Student: The target is a bacterial DUF5619 domain-containing protein: MTTCPVLTREMLPEPVDLLLADEALDFSRAKKAAEQRARELCTEPMLLAWHDRAAGRSSPDIVCCREDLPSWLAYGLSRGGDLIIDINDEAFVFVYRRV

The starting nanobody, numbered sequentially along its chain, is: EVQVVESGGGLVQPGGSLRLSCAASGFSLSGKGVYVAWYRQAPGNQHERVAIIFDNGKTIYRDSVKGRFTISRDNAKNTGYLQMNSLKSEDTAVYYCATLWGRNPYGTVTKSYWGQGTQVTVSS

All structures and binding outcomes here are computed, not measured.

Imagine a mutant that differs from this binder only in CDR3, by tyrosine 106 to asparagine and threonine 108 to alanine. How would its affinity compare?

Tutor: Its predicted affinity is lower. Tyr106 only grazes the target's Leu20 and Gln36, and Thr108 its Glu40. In the mutant, Asn106 hydrogen-bonds to Glu40, Ala108 rests on target Arg37, and binder Gly107 gains a backbone hydrogen bond with target Leu19. These added contacts don't explain the loss. The starting design remains the incumbent.

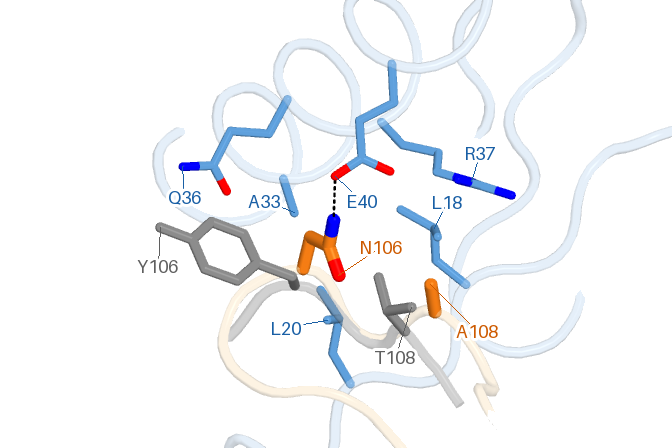
Tyrosine 106 to asparagine and threonine 108 to alanine, with old side chains gray, new ones orange, and target residues including Gln36, Arg37 and Glu40 blue. Here and below, any dashes link polar atoms that lie close in one sampled model; the description keeps to bonds found in a majority of the models.

Student: How do leucine 100 to isoleucine, tyrosine 106 to aspartate and glycine 107 to arginine, all in CDR3, change affinity?

Tutor: They are predicted to lower it sharply. The original residues lightly touch the target around Leu19, Leu20 and Gln36, and the mutant cannot be placed reliably. New charges beside those leucines may be costly, but no substitution can be singled out.

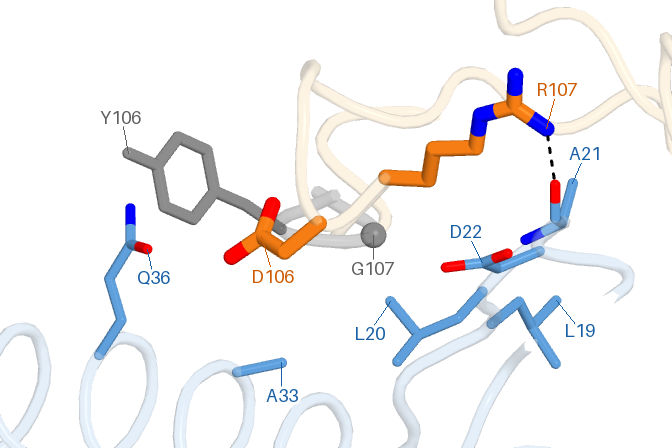
Tyrosine 106 to aspartate and glycine 107 to arginine, near target Leu19, Leu20 and Gln36.

Student: How's binding affected by lysine 58 to methionine and isoleucine 60 to leucine, in CDR2?

Tutor: Positively, in the prediction, so this mutant becomes the incumbent. Lys58 hydrogen-bonds to the backbone of target Leu20 and Asp22, whereas Met58 lies along the loop from Ala21 to Glu23. A flexible, uncharged chain may be easier to bury there. Leu60 keeps target Asn88 but loses Asp89. Elsewhere, binder Gly107 gains the backbone bond to target Leu19, and binder Lys66 no longer sits near the similarly charged target Arg53.

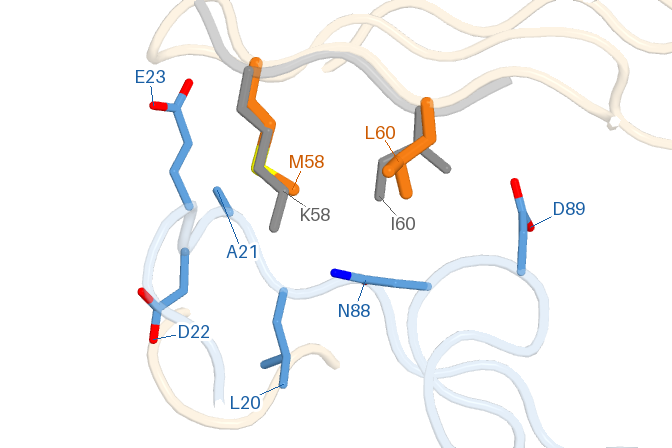
Lysine 58 to methionine and isoleucine 60 to leucine, with target Leu20 to Glu23, Asn88 and Asp89.

Student: Do asparagine 104 to tryptophan and proline 105 to leucine, in CDR3, leave affinity intact?

Tutor: No, predicted affinity drops. Old and new residues alike only skim the target, mostly around Leu19 and Leu20. The Gly107 backbone bond disappears, and binder Asp63 and Lys66 approach like charges on target Glu90 and Arg53. Adding bulk while removing a rigid proline may reshape the loop.

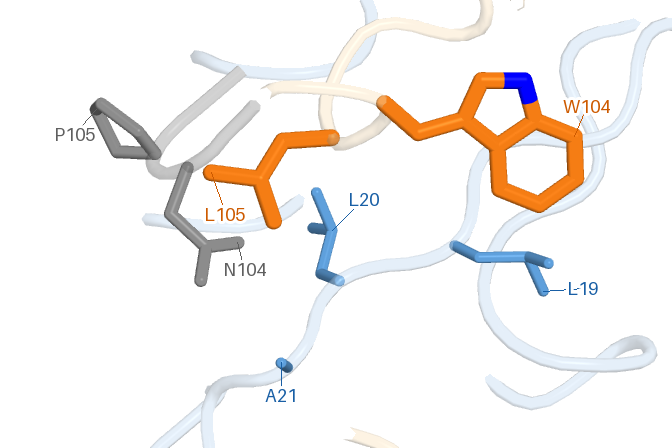
Asparagine 104 to tryptophan and proline 105 to leucine by target Leu19 to Ala21, with the old binder overlaid on the new pose.

Student: Suppose the incumbent instead takes asparagine 104 to proline and glycine 107 to arginine. How would it compare?

Tutor: Its modelled affinity is lower. Pro104 loses the asparagine's faint contacts, and Arg107 brushes target Leu18 and Leu19 without making the backbone bond. Having no side chain may be what lets glycine bring the backbones together.

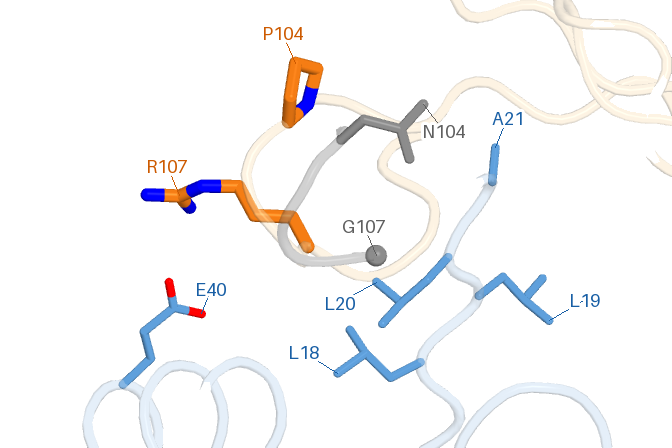
Asparagine 104 to proline and glycine 107 to arginine, with target Leu18 to Ala21 and Glu40.

Student: What do phenylalanine 54 to leucine and aspartate 55 to valine in CDR2, plus glycine 107 to phenylalanine, do to affinity?

Tutor: They are expected to lower it greatly, and no dependable pose emerges. In the incumbent, Phe54 covers target Leu19, Leu20 and Ala21, Asp55 just reaches Ala21, and Gly107 bonds to Leu19. The substitutions plausibly disturb both CDRs' hold on this nonpolar stretch.

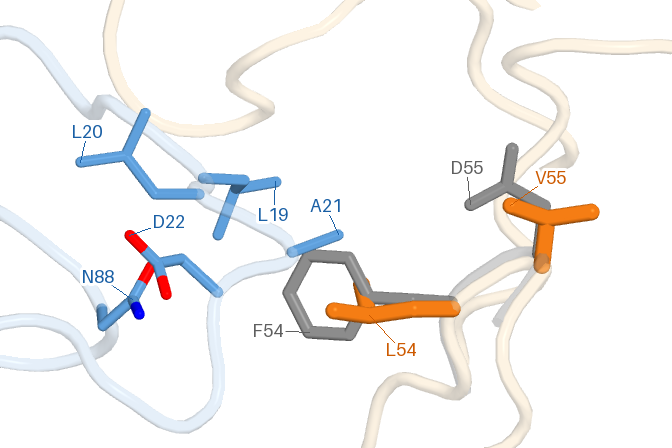
Phenylalanine 54 to leucine and aspartate 55 to valine, overlaid on the earlier pose by target Leu19 to Asp22.

Student: How's binding affected by phenylalanine 54 to histidine and leucine 60 to serine?

Tutor: Very negatively, by prediction. Phe54 sits against target Leu19 to Ala21 and Leu60 against target Asn88, while the mutant's placement is uncertain. Histidine keeps a ring but is more polar, and serine is small and polar, so both may weaken CDR2's packing.

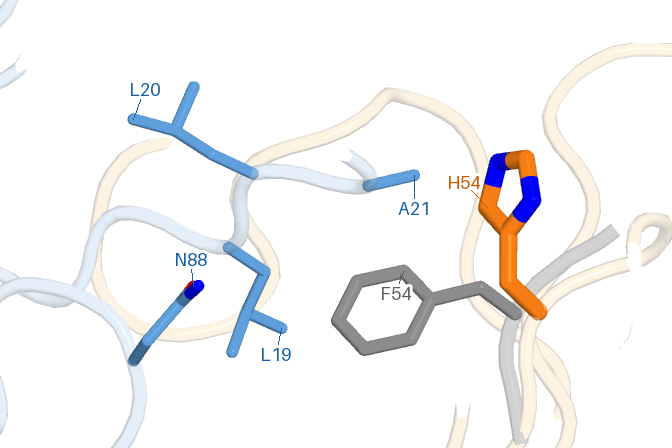
Phenylalanine 54 to histidine, overlaid on the earlier pose by target Leu19 to Ala21 and Asn88.

Student: Does affinity hold with methionine 58 to lysine, proline 105 to tyrosine and tyrosine 106 to isoleucine?

Tutor: No, computed affinity falls steeply. Lys58 recovers its bonds to the target backbone, but Tyr105 makes only glancing contacts, and Ile106 gives up the tyrosine's packing against target Gln36. The Gly107 bond goes, as does the contact of binder Thr108 with target Arg37, and binder Arg62 nears the positive target Arg9. This suggests that CDR3 has loosened.

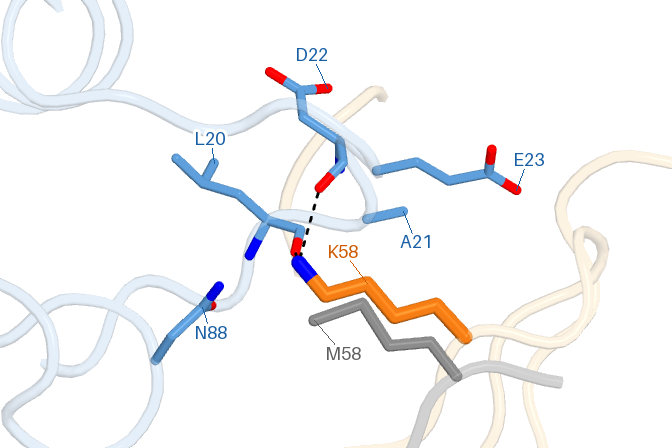
Methionine 58 to lysine, beside target Leu20 to Glu23 and Asn88.

Student: Picture the incumbent with glycine 33 to tyrosine in CDR1, leucine 60 to isoleucine in CDR2 and threonine 110 to glutamate in CDR3. How would affinity compare?

Tutor: It is predicted to be lower. Positions 33 and 110 have no lasting contact with the target before or after, and Ile60 meets target Asn88 as Leu60 does. The contacts leave this result unexplained.

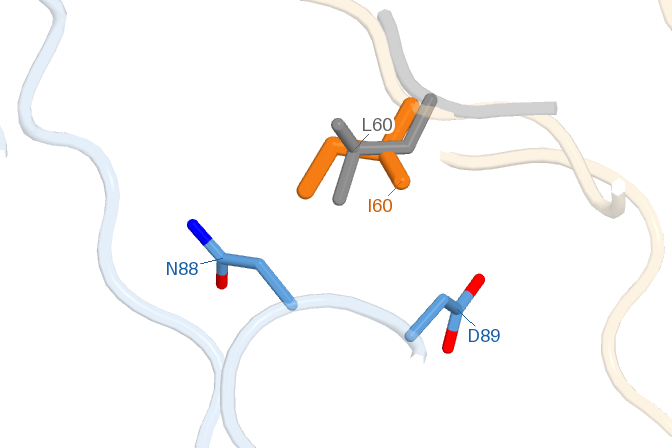
Leucine 60 to isoleucine, beside target Asn88 and Asp89.

Student: How do leucine 60 to histidine and glycine 107 to tyrosine change affinity?

Tutor: They lower it greatly in the prediction, leaving no trustworthy pose. A tyrosine ring may crowd the place where Gly107 bonds to target Leu19, and histidine may fit target Asn88 less well than leucine does.

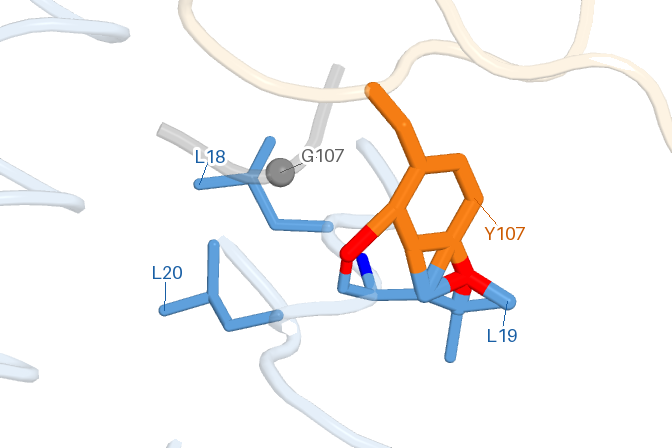
Glycine 107 to tyrosine, beside target Leu18, Leu19 and Leu20.

Student: How's binding affected by valine 109 to isoleucine and lysine 111 to arginine, in CDR3?

Tutor: Positively, as modelled, and both pass into the new incumbent. Val109 hardly reaches target Leu19, whereas Ile109, one carbon larger, settles against it. Neither residue at 111 engages the target steadily. Better burial of Leu19 is a plausible reason, though the substitutions aren't tested separately.

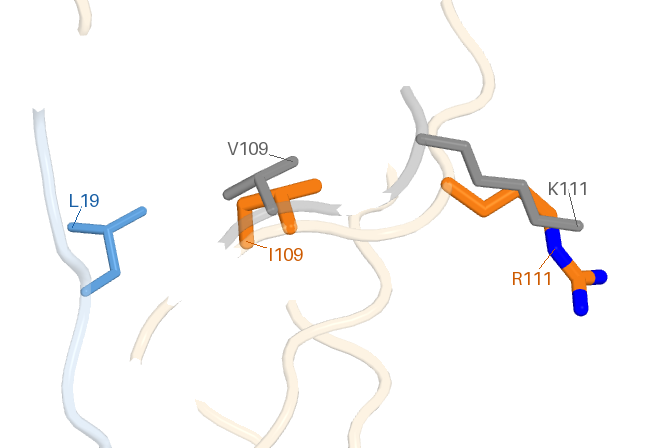
Valine 109 to isoleucine and lysine 111 to arginine, with target Leu19.

Student: Do phenylalanine 54 to histidine and leucine 60 to isoleucine leave affinity intact?

Tutor: No, predicted affinity drops a long way, and the binder has no reliable placement. The substitution facing target Asn88 is conservative, so suspicion falls on exchanging Phe54 for a polar ring over target Leu19 to Ala21. Both His54 mutants also alter position 60, however, so that remains an inference.

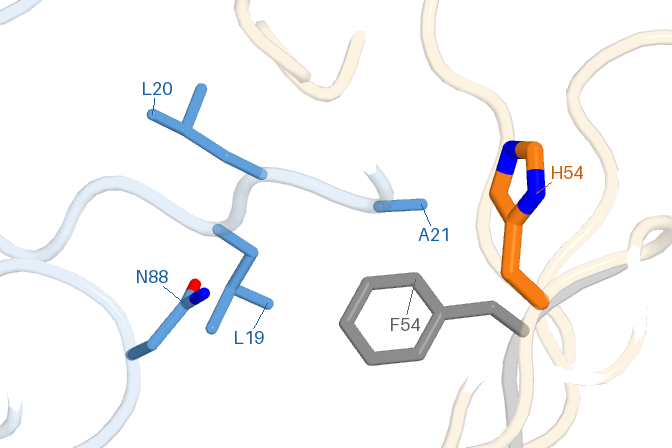
Phenylalanine 54 to histidine, with target Leu19, Leu20, Ala21 and Asn88.

Student: Imagine leucine 60 to isoleucine paired with glycine 102 to valine and threonine 108 to valine in CDR3. How would that compare with the incumbent?

Tutor: Its predicted affinity is higher, making it the new incumbent. Ile60 reaches target Asp89 as well as Asn88. Val102 brushes target Leu19, where glycine has no steady contact. Val108, with a methyl in place of threonine's hydroxyl, keeps target Arg37 and adds Leu18. Binder Tyr35 and Ile52 also close onto Leu19, and Tyr106 gains target Lys32. A fuller nonpolar enclosure of the leucines may explain the gain, but the credit belongs to the set.

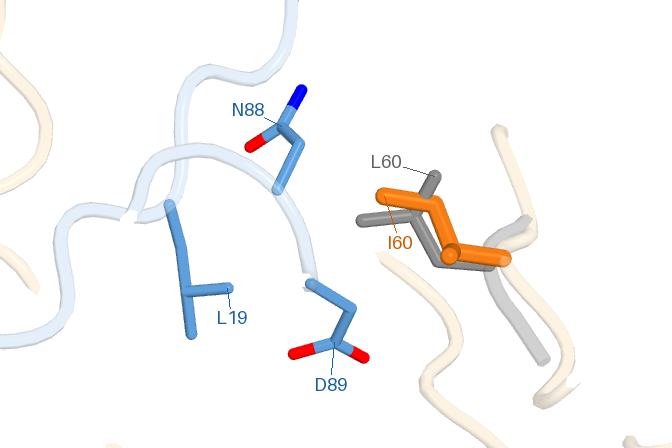
Leucine 60 to isoleucine, with target Leu19, Asn88 and Asp89.

Student: What happens to affinity with phenylalanine 54 to methionine, methionine 58 to glycine and glycine 107 to tyrosine?

Tutor: It is expected to fall sharply, with no credible pose to inspect. The mutant removes the ring over target Leu19 to Ala21, deletes the side chain along Ala21 to Glu23, and adds bulk at the backbone bond to Leu19. Any of these could be responsible.

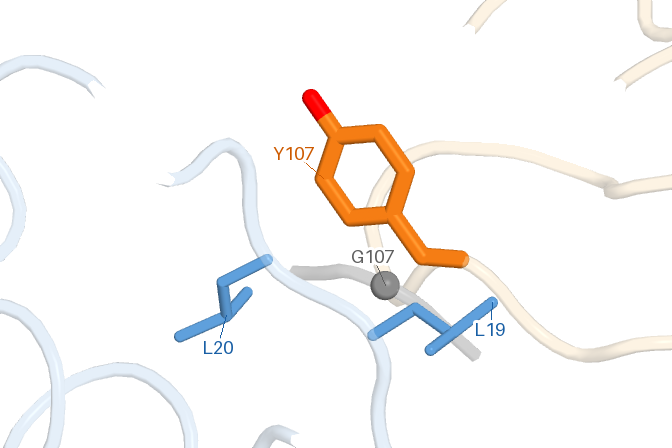
Glycine 107 to tyrosine, next to target Leu19 and Leu20.

Student: How's binding affected by asparagine 56 to glutamine and methionine 58 to leucine in CDR2, with tyrosine 106 to phenylalanine?

Tutor: Negatively, by prediction. Asn56 hydrogen-bonds to the backbone of target Ala21, which the longer Gln56 merely grazes. Leu58 loses target Glu23, while Phe106 keeps the tyrosine's contacts with target Lys32, Ala33 and Gln36. The CDR2 losses seem the likelier cause, even though binder Arg49 gains packing against target Asp89 and binder Glu48 escapes the like charge of target Glu10.

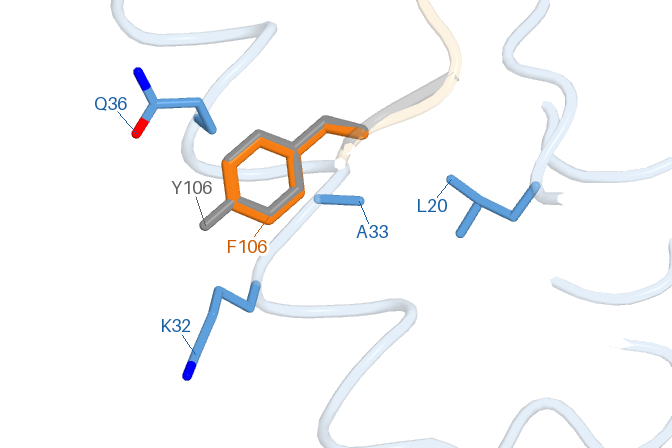
Tyrosine 106 to phenylalanine, with target Leu20, Lys32, Ala33 and Gln36.

Student: Is affinity preserved with tyrosine 106 to valine and isoleucine 109 to histidine?

Tutor: No, modelled affinity drops. Val106 leaves the target helix bearing Lys32, Ala33 and Gln36, perhaps being too short, and only skims Leu18 and Leu20. The more polar His109 loses target Leu19. Binder Met58 also loses target Asp22, and the salt bridge from binder Arg103 to target Glu40 breaks.

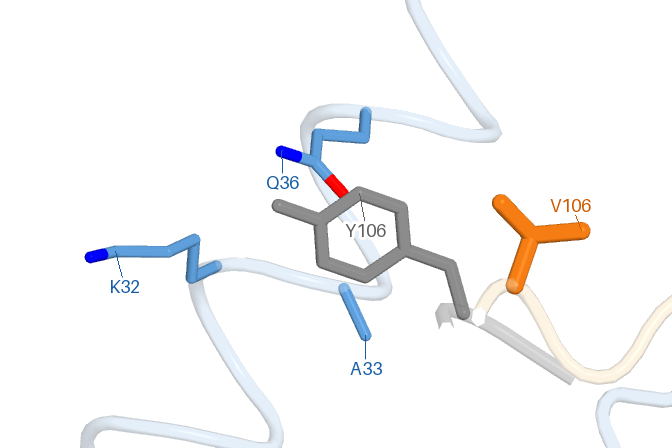
Tyrosine 106 to valine, with target Lys32, Ala33 and Gln36.

Student: Take a mutant differing only by asparagine 56 to tyrosine and tyrosine 106 to leucine. How would its affinity compare?

Tutor: It is predicted to be lower than the incumbent's. Tyr56 forfeits the hydrogen bond to target Ala21, as glutamine does, suggesting that asparagine's length suits that backbone. Leu106 retains target Ala33 and Gln36 but not Lys32, so it covers less of the helix than either aromatic ring.

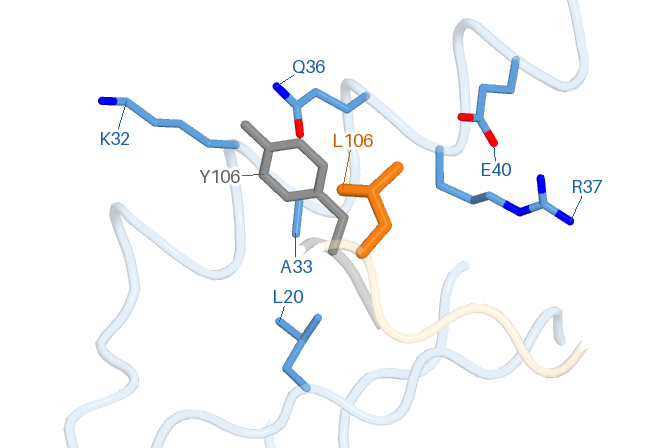
Tyrosine 106 to leucine, with target residues including Lys32, Ala33 and Gln36.

Student: Which design comes out best overall?

Tutor: The incumbent with Met58, Val102, Val108, Ile109 and Arg111, and with position 60 back at isoleucine. It is predicted to bind far better than the start, with a confidently modelled interface: EVQVVESGGGLVQPGGSLRLSCAASGFSLSGKGVYVAWYRQAPGNQHERVAIIFDNGMTIYRDSVKGRFTISRDNAKNTGYLQMNSLKSEDTAVYYCATLWVRNPYGVITRSYWGQGTQVTVSS

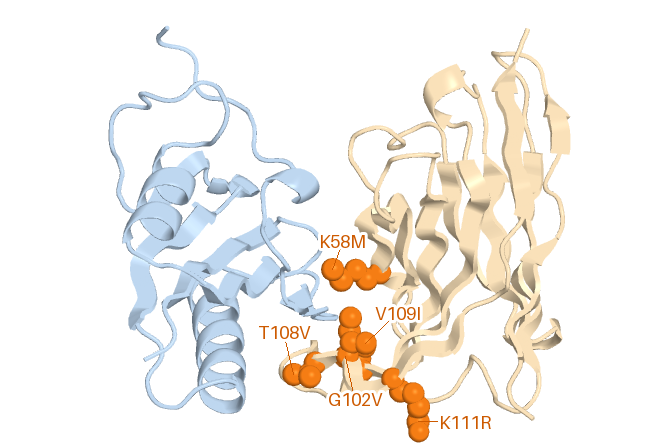
The whole final complex, with the target pale blue, the binder pale orange and side chains that differ from the start as orange spheres.

Student: What does this target want from a binder?

Tutor: The predictions favor a nonpolar enclosure of target Leu19, built from the binder's Tyr35, Ile52, Phe54 and Ile109, with Gly107 bonding to its backbone. Further along that target loop, they favor a short hydrogen-bonding asparagine at binder position 56 and a flexible, uncharged methionine at 58. Around this core, they prefer an aromatic ring at 106 against the helix, valine at 108 by target Leu18 and Arg37, and a branched aliphatic residue at 60 by target Asn88. Binder Arg49 adds salt bridges to target Asp17 and Asp89, and binder Arg103 to target Glu40, though neither arginine is varied.

Every mutant combines substitutions, so these preferences are inferred. With that caution, the predictions favor avoiding replacements for Phe54, bulk at 107, longer side chains at 56, nonaromatic residues at 106, and polar ones at 60 or 109.